# Nanobody substitutions against a mycobacterial DUF2694 protein

The target is a DUF2694 domain-containing protein from Mycobacterium, possibly a single domain of it.

Target sequence: MADSDEQAASEPTIVECSADGTLLIEVDYSGEQVRVQLEPEAATWPMEVLADRIIRLHRLALMRARADRRLVENFGVSPTRGWPSHAEVDEYRRSAIDF

Starting nanobody: EVQLVESGGGLVQPGRSLTLSCAASGFTVSSNAMGWYRQAPGKQRELVAAITSSLAGYADSVKGRFTISRDNAKNSIYLQMNSLRPEDTALYYCAKIEDGGSDEPINSEEDYWGQGTQVTVSS

A model of the two together, with the target as the first chain:
């Protein structure tokens, strides 16, 4: 694979960032985590808070990856029942990403 | 305000190519699902190509002939149409897609649309 040591340039990924910019999660379209990026403020959070925020942002990234695939692969027809629409992803972000 | 302006349509012979352009304002194309719909007279509007942040997809009828692309610096999307056929004749619309979980192609009143650009493929 000619570009295997390059990040995101040759393989598509989803990047989700908290509203305050303190945490960034990147996943590939299978849902595997590619990168976690913390700003210094996040390093001072209690471990429980950090873990919960990573979990919520990772769930958002996975939902977006599935919504993107659902849209472009089947034009809005889910290949697996229960995959979200972009509206459902946006609602989850609004309700769950309060950081 | 969200605005979408299509251009590049015209009359072409079968087998020829056209490139459609869509300039967006009021939002960032890179952060949104975008697509090209077409509507022939007497038919329902259909989604023919869609692009998300990193993925693109196509209707079976245009797969291999049409390519959707995005230029983030120009806040624009494009549709390269090759090997055009008479059945591709339609009014083509650029859209900001607002999918709501429907099993059908996204052609809802909730999408934002331009006025369309006419493509006519005729000998």
């Amino acid at each position: 694979m000619a570009d295997s040591d390059e990040q995101a340039a040759s393989e598509p990924t989803i990047v989700e960032c908290s509203a305050d910019g303190t945490l960034l999660i990147e996943v590939d379209y299978s849902g595997e985590q590619v990168r976690v990026q913390l700003e210094p403020e996040a390093a001072t959070w209690p471990m429980e808070v950090l873990a919960d925020r990573i979990i919520r942002l990772h769930r958002l990234a996975l939902m977006r990856a599935r919504a993107d695939r659902r849209l472009v692969e089947n034009f809005g027809v889910s290949p697996t029942r229960g995959w979200p629409s972009h509206a459902e992803v946006d609602e989850y972000r609004r309700s769950a990403i309060d950081f | 305000e969200v605005q979408l302006v299509e251009s590049g349509g015209g009359l072409v012979q079968p087998g020829r190519s056209l490139t459609l352009s869509c300039a967006a304002s009021g939002f960032t194309v890179s952060s949104n699902a975008m697509g090209w719909y077409r509507q022939a007279p007497g038919k329902q509007r259909e989604l023919v190509a869609a692009i998300t942040s990193s993925l693109a997809g196509y209707a079976d009828s245009v797969k291999g002939r049409f390519t959707i692309s995005r230029d983030n610096a120009k806040n624009s999307i494009y549709l390269q149409m090759n090997s055009l056929r008479p059945e591709d004749t339609a009014l083509y619309y650029c859209a900001k897609i607002e999918d709501g979980g429907s099993d059908e192609p996204i052609n809802s009143e909730e999408d934002y649309w331009g006025q369309g650009t006419q493509v006519t493929v005729s000998s």

The target site combines a helical stretch (Ala65, Asp68 to Val72), the following loop (Phe75 to Ser78), Ser85 to Ala87, and a patch formed by Pro12 to Ile14, Asp28 and Tyr29. Numbering is sequential along each chain, without an antibody scheme.

All structures and binding outcomes here are computed rather than measured. Each variant is built on, and compared with, the best design so far, called the reference.

## S31Y, P105D and I106P

Binder Ser31 (CDR1) and Pro105 (CDR3) lack lasting contacts, while Ile106 (CDR3) rests on target Leu71. What does replacing all three do?

Predicted affinity is about unchanged, and the reference stays. Tyr31 only grazes target Arg64, and Asp105 and Pro106 engage nothing consistently.

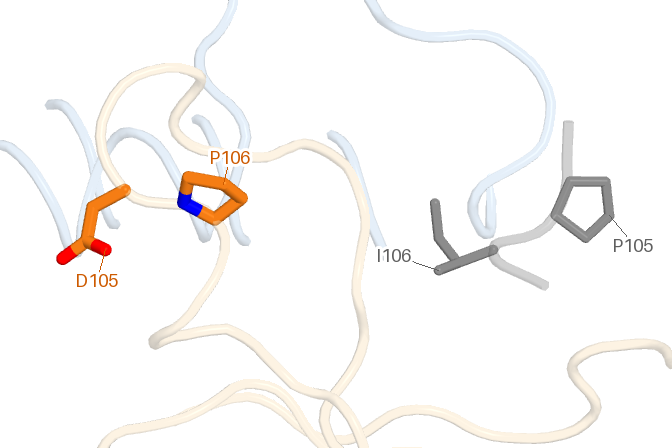
I106P and P105D, old binder overlaid on the new pose; close-ups show old side chains gray, new ones orange and any target residues blue. Each close-up shows one of several predicted models, with close polar atoms joined by dashes; the text counts only contacts that most of the models share.

## D103R

Binder Asp103 in CDR3 has no regular partner on the target. Does reversing its charge matter?

The substitution is computed to be roughly neutral and is dropped. Arg103 merely brushes target Arg70, probably too lightly for charge to count.

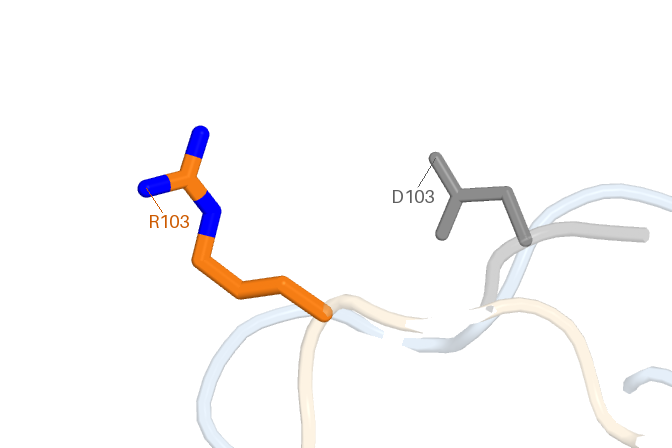
D103R, old binder overlaid on the new pose.

## G101R

Binder Gly101 in CDR3 hydrogen-bonds through its backbone to target Arg70. How does arginine fare here?

Predicted affinity rises, and this variant becomes the reference. Arg101 only skims target Arg70 and Ser85, but binder Asp99 gains a backbone bond with target His86, and binder Ser102 settles against Pro84 and Ser85. The benefit may therefore come indirectly, through loop shape.

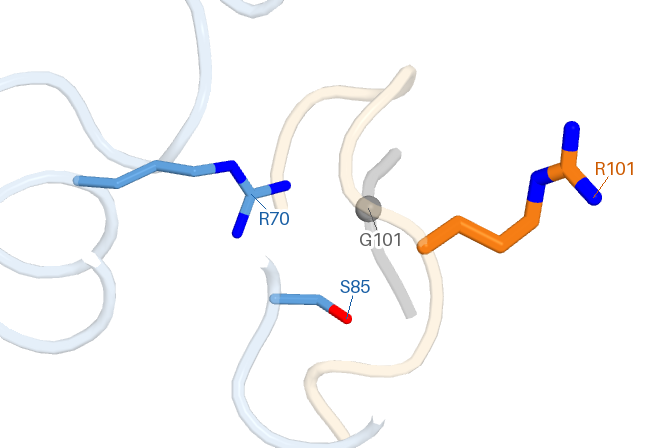
G101R with target Arg70 and Ser85.

## I106K

Binder Ile106 now lies against target Phe75, and their backbones share a hydrogen bond. What happens with lysine?

The variant is a poorer predicted binder and is set aside. Lys106 holds no lasting contact, plausibly because its charge suits water better than this nonpolar surface.

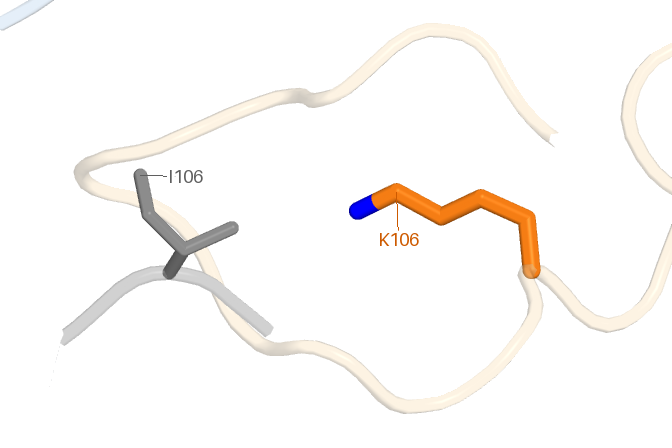
I106K, old binder overlaid on the new pose.

## T52H

Binder Thr52 in CDR2 sits against target Asp68. What does a histidine ring change?

It is predicted to destabilize the complex, so threonine stays. His52 hydrogen-bonds to Asp68 and also reaches target Leu71, so the contacts do not explain the decline.

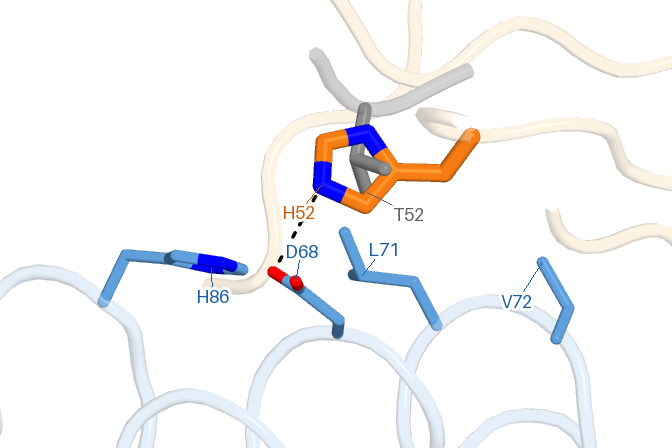
T52H with target Asp68, Leu71, Val72 and His86.

## I106L

Binder Ile106 still leans on target Phe75. How does its isomer leucine compare?

Predicted affinity holds about level, and isoleucine is retained. Leu106 contacts target Leu71, Phe75 and Gly76, suggesting that either aliphatic shape fits this patch.

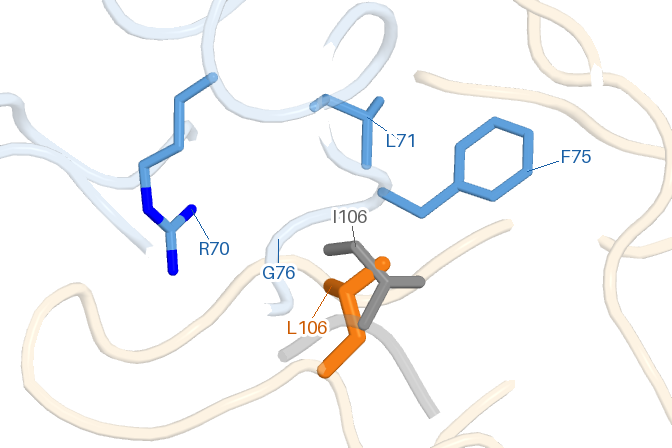
I106L with target Arg70, Leu71, Phe75 and Gly76.

## D99L, S102H and D103F

In CDR3, Asp99 forms a salt bridge with target Arg70 and hydrogen bonds with His86 and Ala87. Binder Ser102 bonds to target Glu88, while Asp103 is unengaged. What follows from larger, less polar residues?

Predicted affinity falls sharply, and the reference stands. Leu99 and Phe103 make only glancing contacts, and His102 makes no steady ones. Losing the Asp99 network is a likely cause, though its share is not isolated.

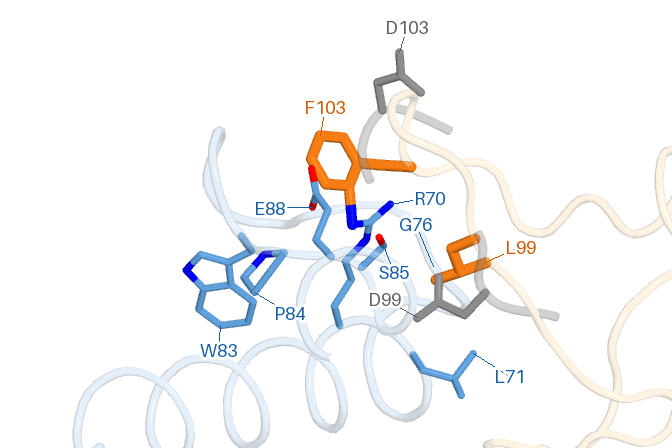
D99L and D103F with target residues including Arg70, Gly76 and Ser85.

## A33L, S54W, A56T and Y58V

Binder Ala33 (CDR1) lightly touches target Leu71. In CDR2, Ser54 skims target Pro12, Thr13 and Tyr29, Ala56 skims Val72, and Tyr58 skims Val72 and Phe75. What do these substitutions do together?

They give a better predicted binder, which becomes the reference. Trp54 spreads across target Pro12, Thr13, Ile14, Asp28, Tyr29, Ala65 and Asp68, hydrogen-bonding to the last. Leu33 meets target Leu71 and His86, while Thr56 and Val58 remain peripheral. Burial of the broad indole ring plausibly helps, but the credit belongs to the set.

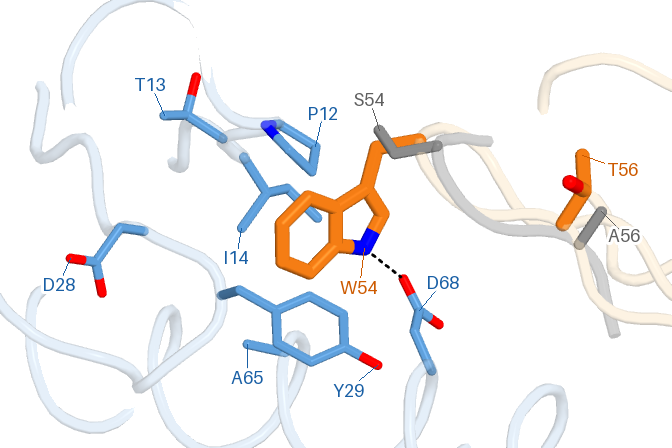
S54W and A56T with target residues including Pro12, Ile14, Tyr29 and Asp68.

## L33N, W54N, G57Y and P105V

Binder Leu33 contacts target Leu71 and His86, and Trp54 covers the Tyr29 patch. Binder Gly57 (CDR2) brushes target Val72 and Phe75, and Pro105 rests on Val77. How does this combination fare?

It is computed to be strongly unfavorable and is discarded. Asn33, Tyr57 and Val105 all find contacts, but Asn54 keeps only target Pro12, Thr13 and Tyr29. The smaller footprint at binder position 54 may outweigh the additions.

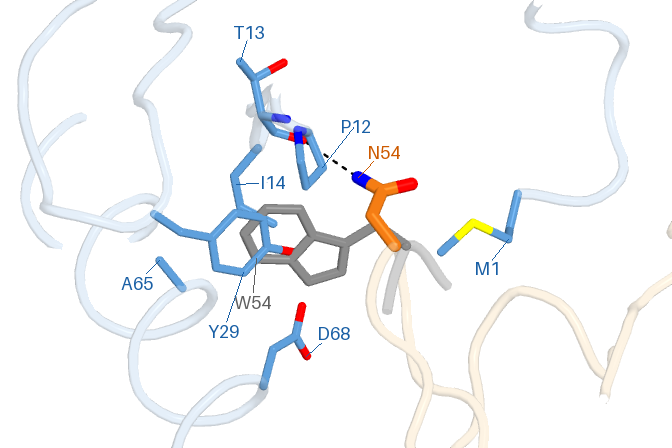
W54N with target residues including Pro12, Thr13 and Tyr29.

## E104D

Binder Glu104 in CDR3 grazes target Arg70 and Gly76. What is the effect of shortening it by one carbon?

Predicted affinity falls steeply, so glutamate stays. Asp104 brushes only Gly76, and binder Trp54 loses target Asp28 and Ala65. The local contacts do not account for so large an effect.

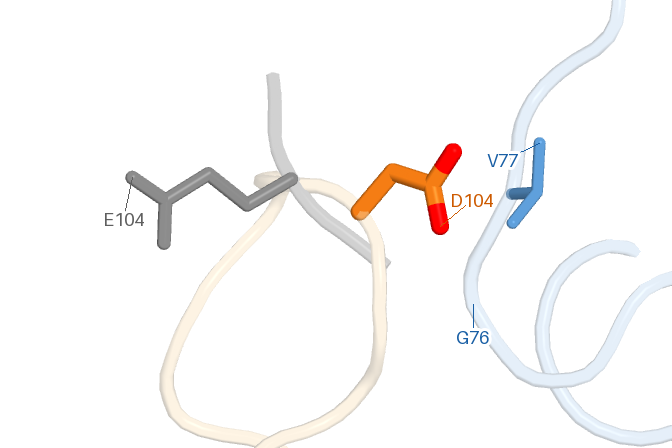
E104D with target Gly76 and Val77.

## T56S, D99E and I106L

Binder Thr56 skims target Val72, Asp99 pairs with Arg70, and Ile106 now contacts Leu71, Phe75 and Gly76. What comes of swapping each for a close relative?

The result is a poorer predicted binder and is not kept. Glu99 preserves the salt bridge but loses the backbone-to-backbone bonds with target His86 and Ala87. Since I106L alone is neutral on an earlier reference and Ser56 stays peripheral, the longer acid is the likeliest cause.

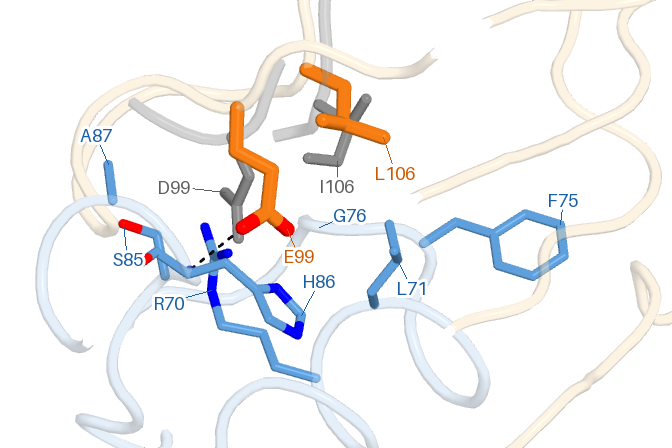
D99E and I106L with target residues including Arg70, Phe75 and His86.

## T52N, D99Y, S102Y and E104L

Binder Thr52 hydrogen-bonds to target Asp68, Asp99 pairs with Arg70, Ser102 bonds to Glu88, and Glu104 grazes Arg70 and Gly76. How does the complex respond?

It is predicted to be greatly destabilized, and the reference remains. The pose shifts, with Asn52 on target Val72, Tyr99 on Leu71 and Tyr102 on Ala87. Binder Asp103 takes over the Arg70 salt bridge, apparently without making up for the lost bonds.

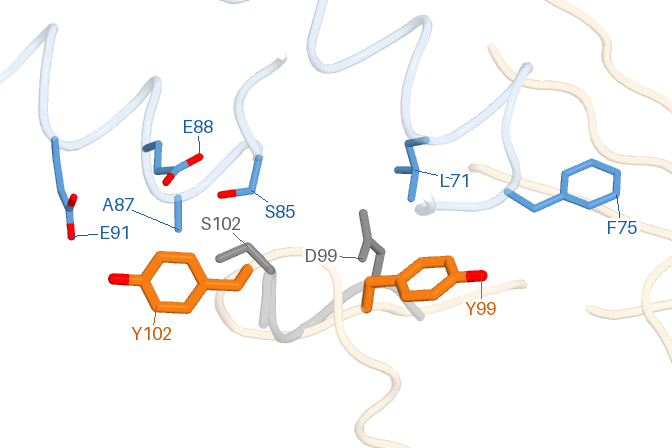
D99Y and S102Y with target residues including Leu71 and Ala87, old binder overlaid on the new pose.

## L33I, G57L, S102T and P105L

Binder Leu33 meets target Leu71 and His86, Gly57 brushes Val72 and Phe75, Ser102 contacts Pro84, Ser85 and Glu88, and Pro105 meets Val77. What do branched replacements do?

This variant is a far poorer predicted binder and is dropped. It cannot be placed reliably on the target, so contacts offer no explanation.

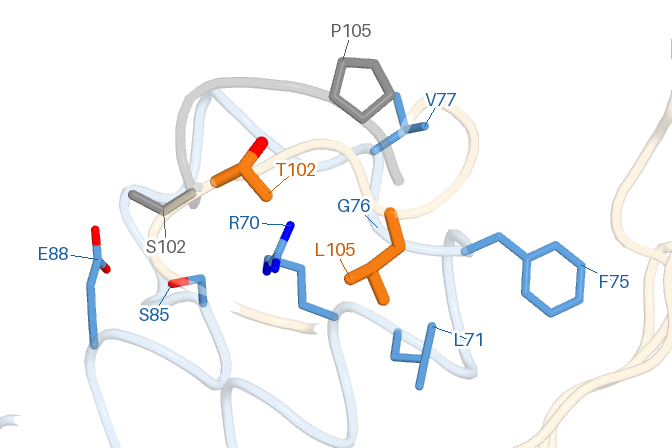
S102T and P105L overlaid on the reference pose, with target residues including Val77, Ser85 and Glu88.

## S53R, L55A and D99L

In CDR2, Ser53 grazes target Ile14 and Asp68, and Leu55 nestles among Pro12, Tyr29, Asp68, Arg69 and Val72. Binder Asp99 holds target Arg70 and His86. Which way does predicted affinity move?

It falls a long way, leaving the reference in place. In a shifted pose, Arg53 approaches the similarly charged target Arg64, Ala55 keeps only Tyr29, and Leu99 cannot form the salt bridge. Each could contribute.

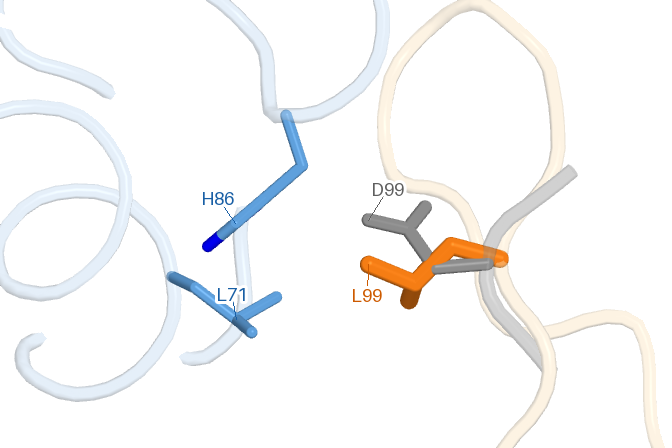
D99L with target Leu71 and His86, old binder overlaid on the new pose.

## L33G, G100E and S102N

Binder Leu33 touches target Leu71 and His86, the Gly100 backbone (CDR3) bonds to Ser85, and Ser102 bonds to Glu88. What is the net effect?

Predicted affinity hardly moves, and the reference is retained. Gly33 only skims Leu71, Glu100 keeps the backbone bond, and Asn102 bonds to target Ser78 and Trp83. Either Leu33 contributes little or the new bonds offset its loss.

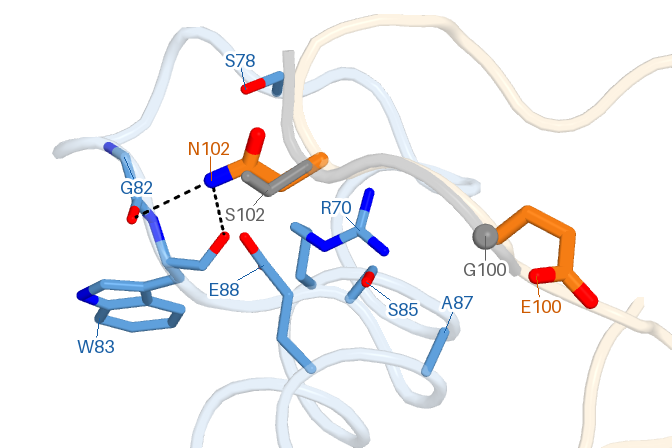
S102N and G100E with target residues including Ser78, Trp83 and Ser85.

## S102G

Binder Ser102 lies against target Pro84 and Ser85 and bonds to Glu88. What if its side chain is removed?

The substitution is computed to be unfavorable, so serine stays. Gly102 trades those contacts for a backbone bond to target Arg70, and binder Trp54 loses its bond to Asp68. A small polar side chain may help seat the loop.

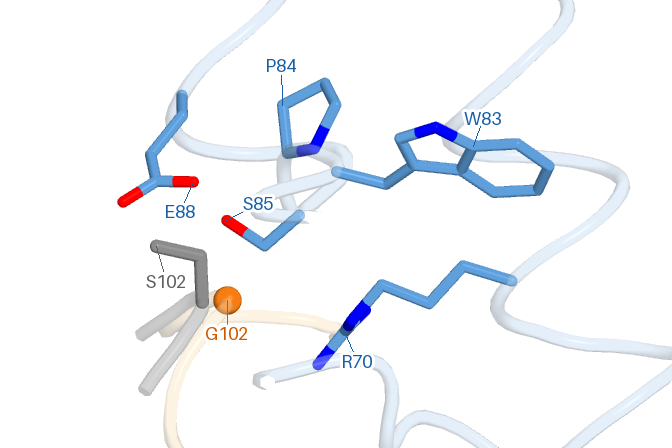
S102G with target residues including Arg70, Pro84, Ser85 and Glu88.

## E104L

Binder Glu104 has only light contact with target Arg70 and Gly76. How does a nonpolar residue compare?

Predicted affinity falls, and glutamate is kept. Leu104 grazes the same residues, while binder Trp54 loses target Pro12, Asp28 and Ala65. As with E104D, altered seating of the nanobody may be responsible.

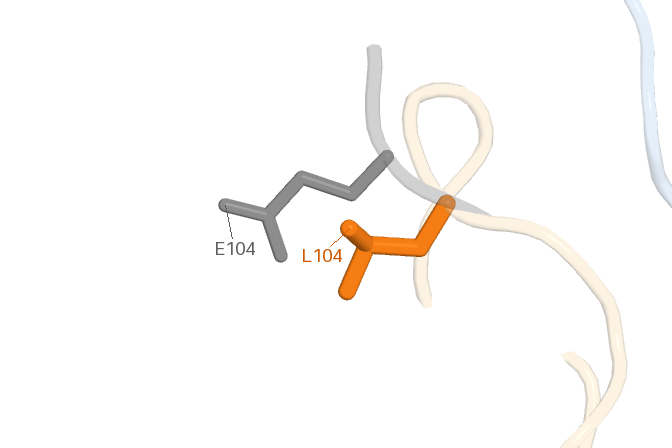
Close-up of E104L.

## R101G, S108T and D111N

In CDR3, Arg101 skims target Arg70 and Ser85, while Ser108 and Asp111 lack lasting contacts. What happens when glycine returns alongside the other two substitutions?

The set is predicted to stabilize the complex and is carried forward. Gly101 just brushes Ser85, and Thr108 and Asn111 remain unengaged. The contacts leave the gain unexplained, but arginine is evidently dispensable in this background.

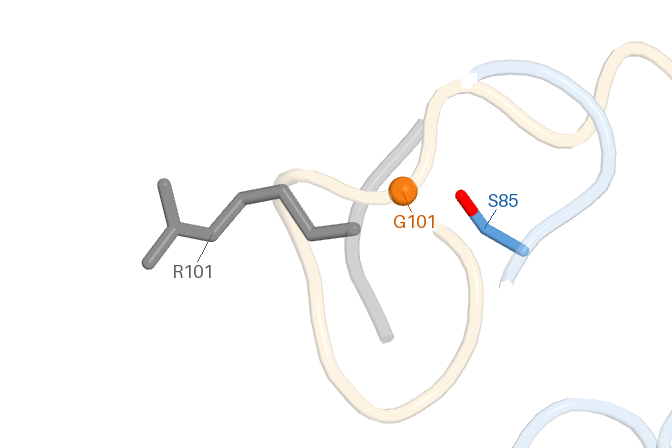
R101G with target Ser85.

## The resulting design

This last variant is the best overall and a far better predicted binder than the start, with a confidently modelled interface. It carries A33L, S54W, A56T, Y58V, S108T and D111N.

Final sequence: EVQLVESGGGLVQPGRSLTLSCAASGFTVSSNLMGWYRQAPGKQRELVAAITSWLTGVADSVKGRFTISRDNAKNSIYLQMNSLRPEDTALYYCAKIEDGGSDEPINTEENYWGQGTQVTVSS

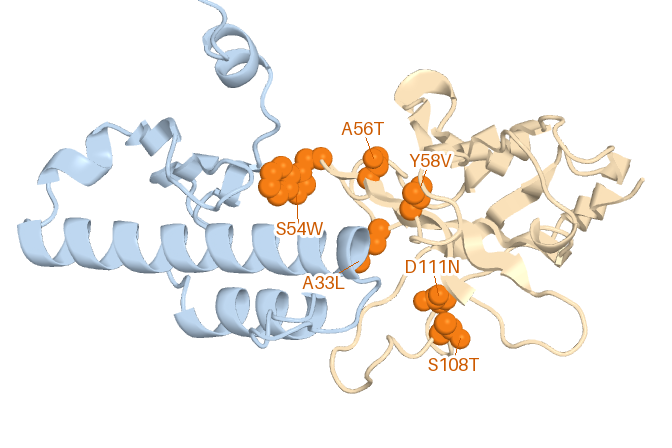
The final complex, target pale blue and binder pale orange, with side chains that differ from the start as orange spheres.

## What this target wants

In CDR2, the predictions favor a broad aromatic at 54 and leucine at 55, covering the target surface around Pro12, Tyr29 and Asp68, with a compact threonine at 52. In CDR3, they favor aspartate at 99 for target Arg70, His86 and Ala87. The evidence for 54, 55 and 99 comes from combined substitutions.

Nonpolar binder residues at 33, 47, 50, 59, 97, 105 and 106 cover target Leu71 and Phe75 to Val77. The predictions also favor a small polar residue at binder position 102 and glutamate at 104, which bonds to the target Ser78 backbone in the final model.

They argue against replacing binder Asp99, even with glutamate, and against shrinking Trp54 or Leu55. Histidine at 52, glycine at 102, aspartate or leucine at 104, and lysine at 106 each lower predicted affinity on their own.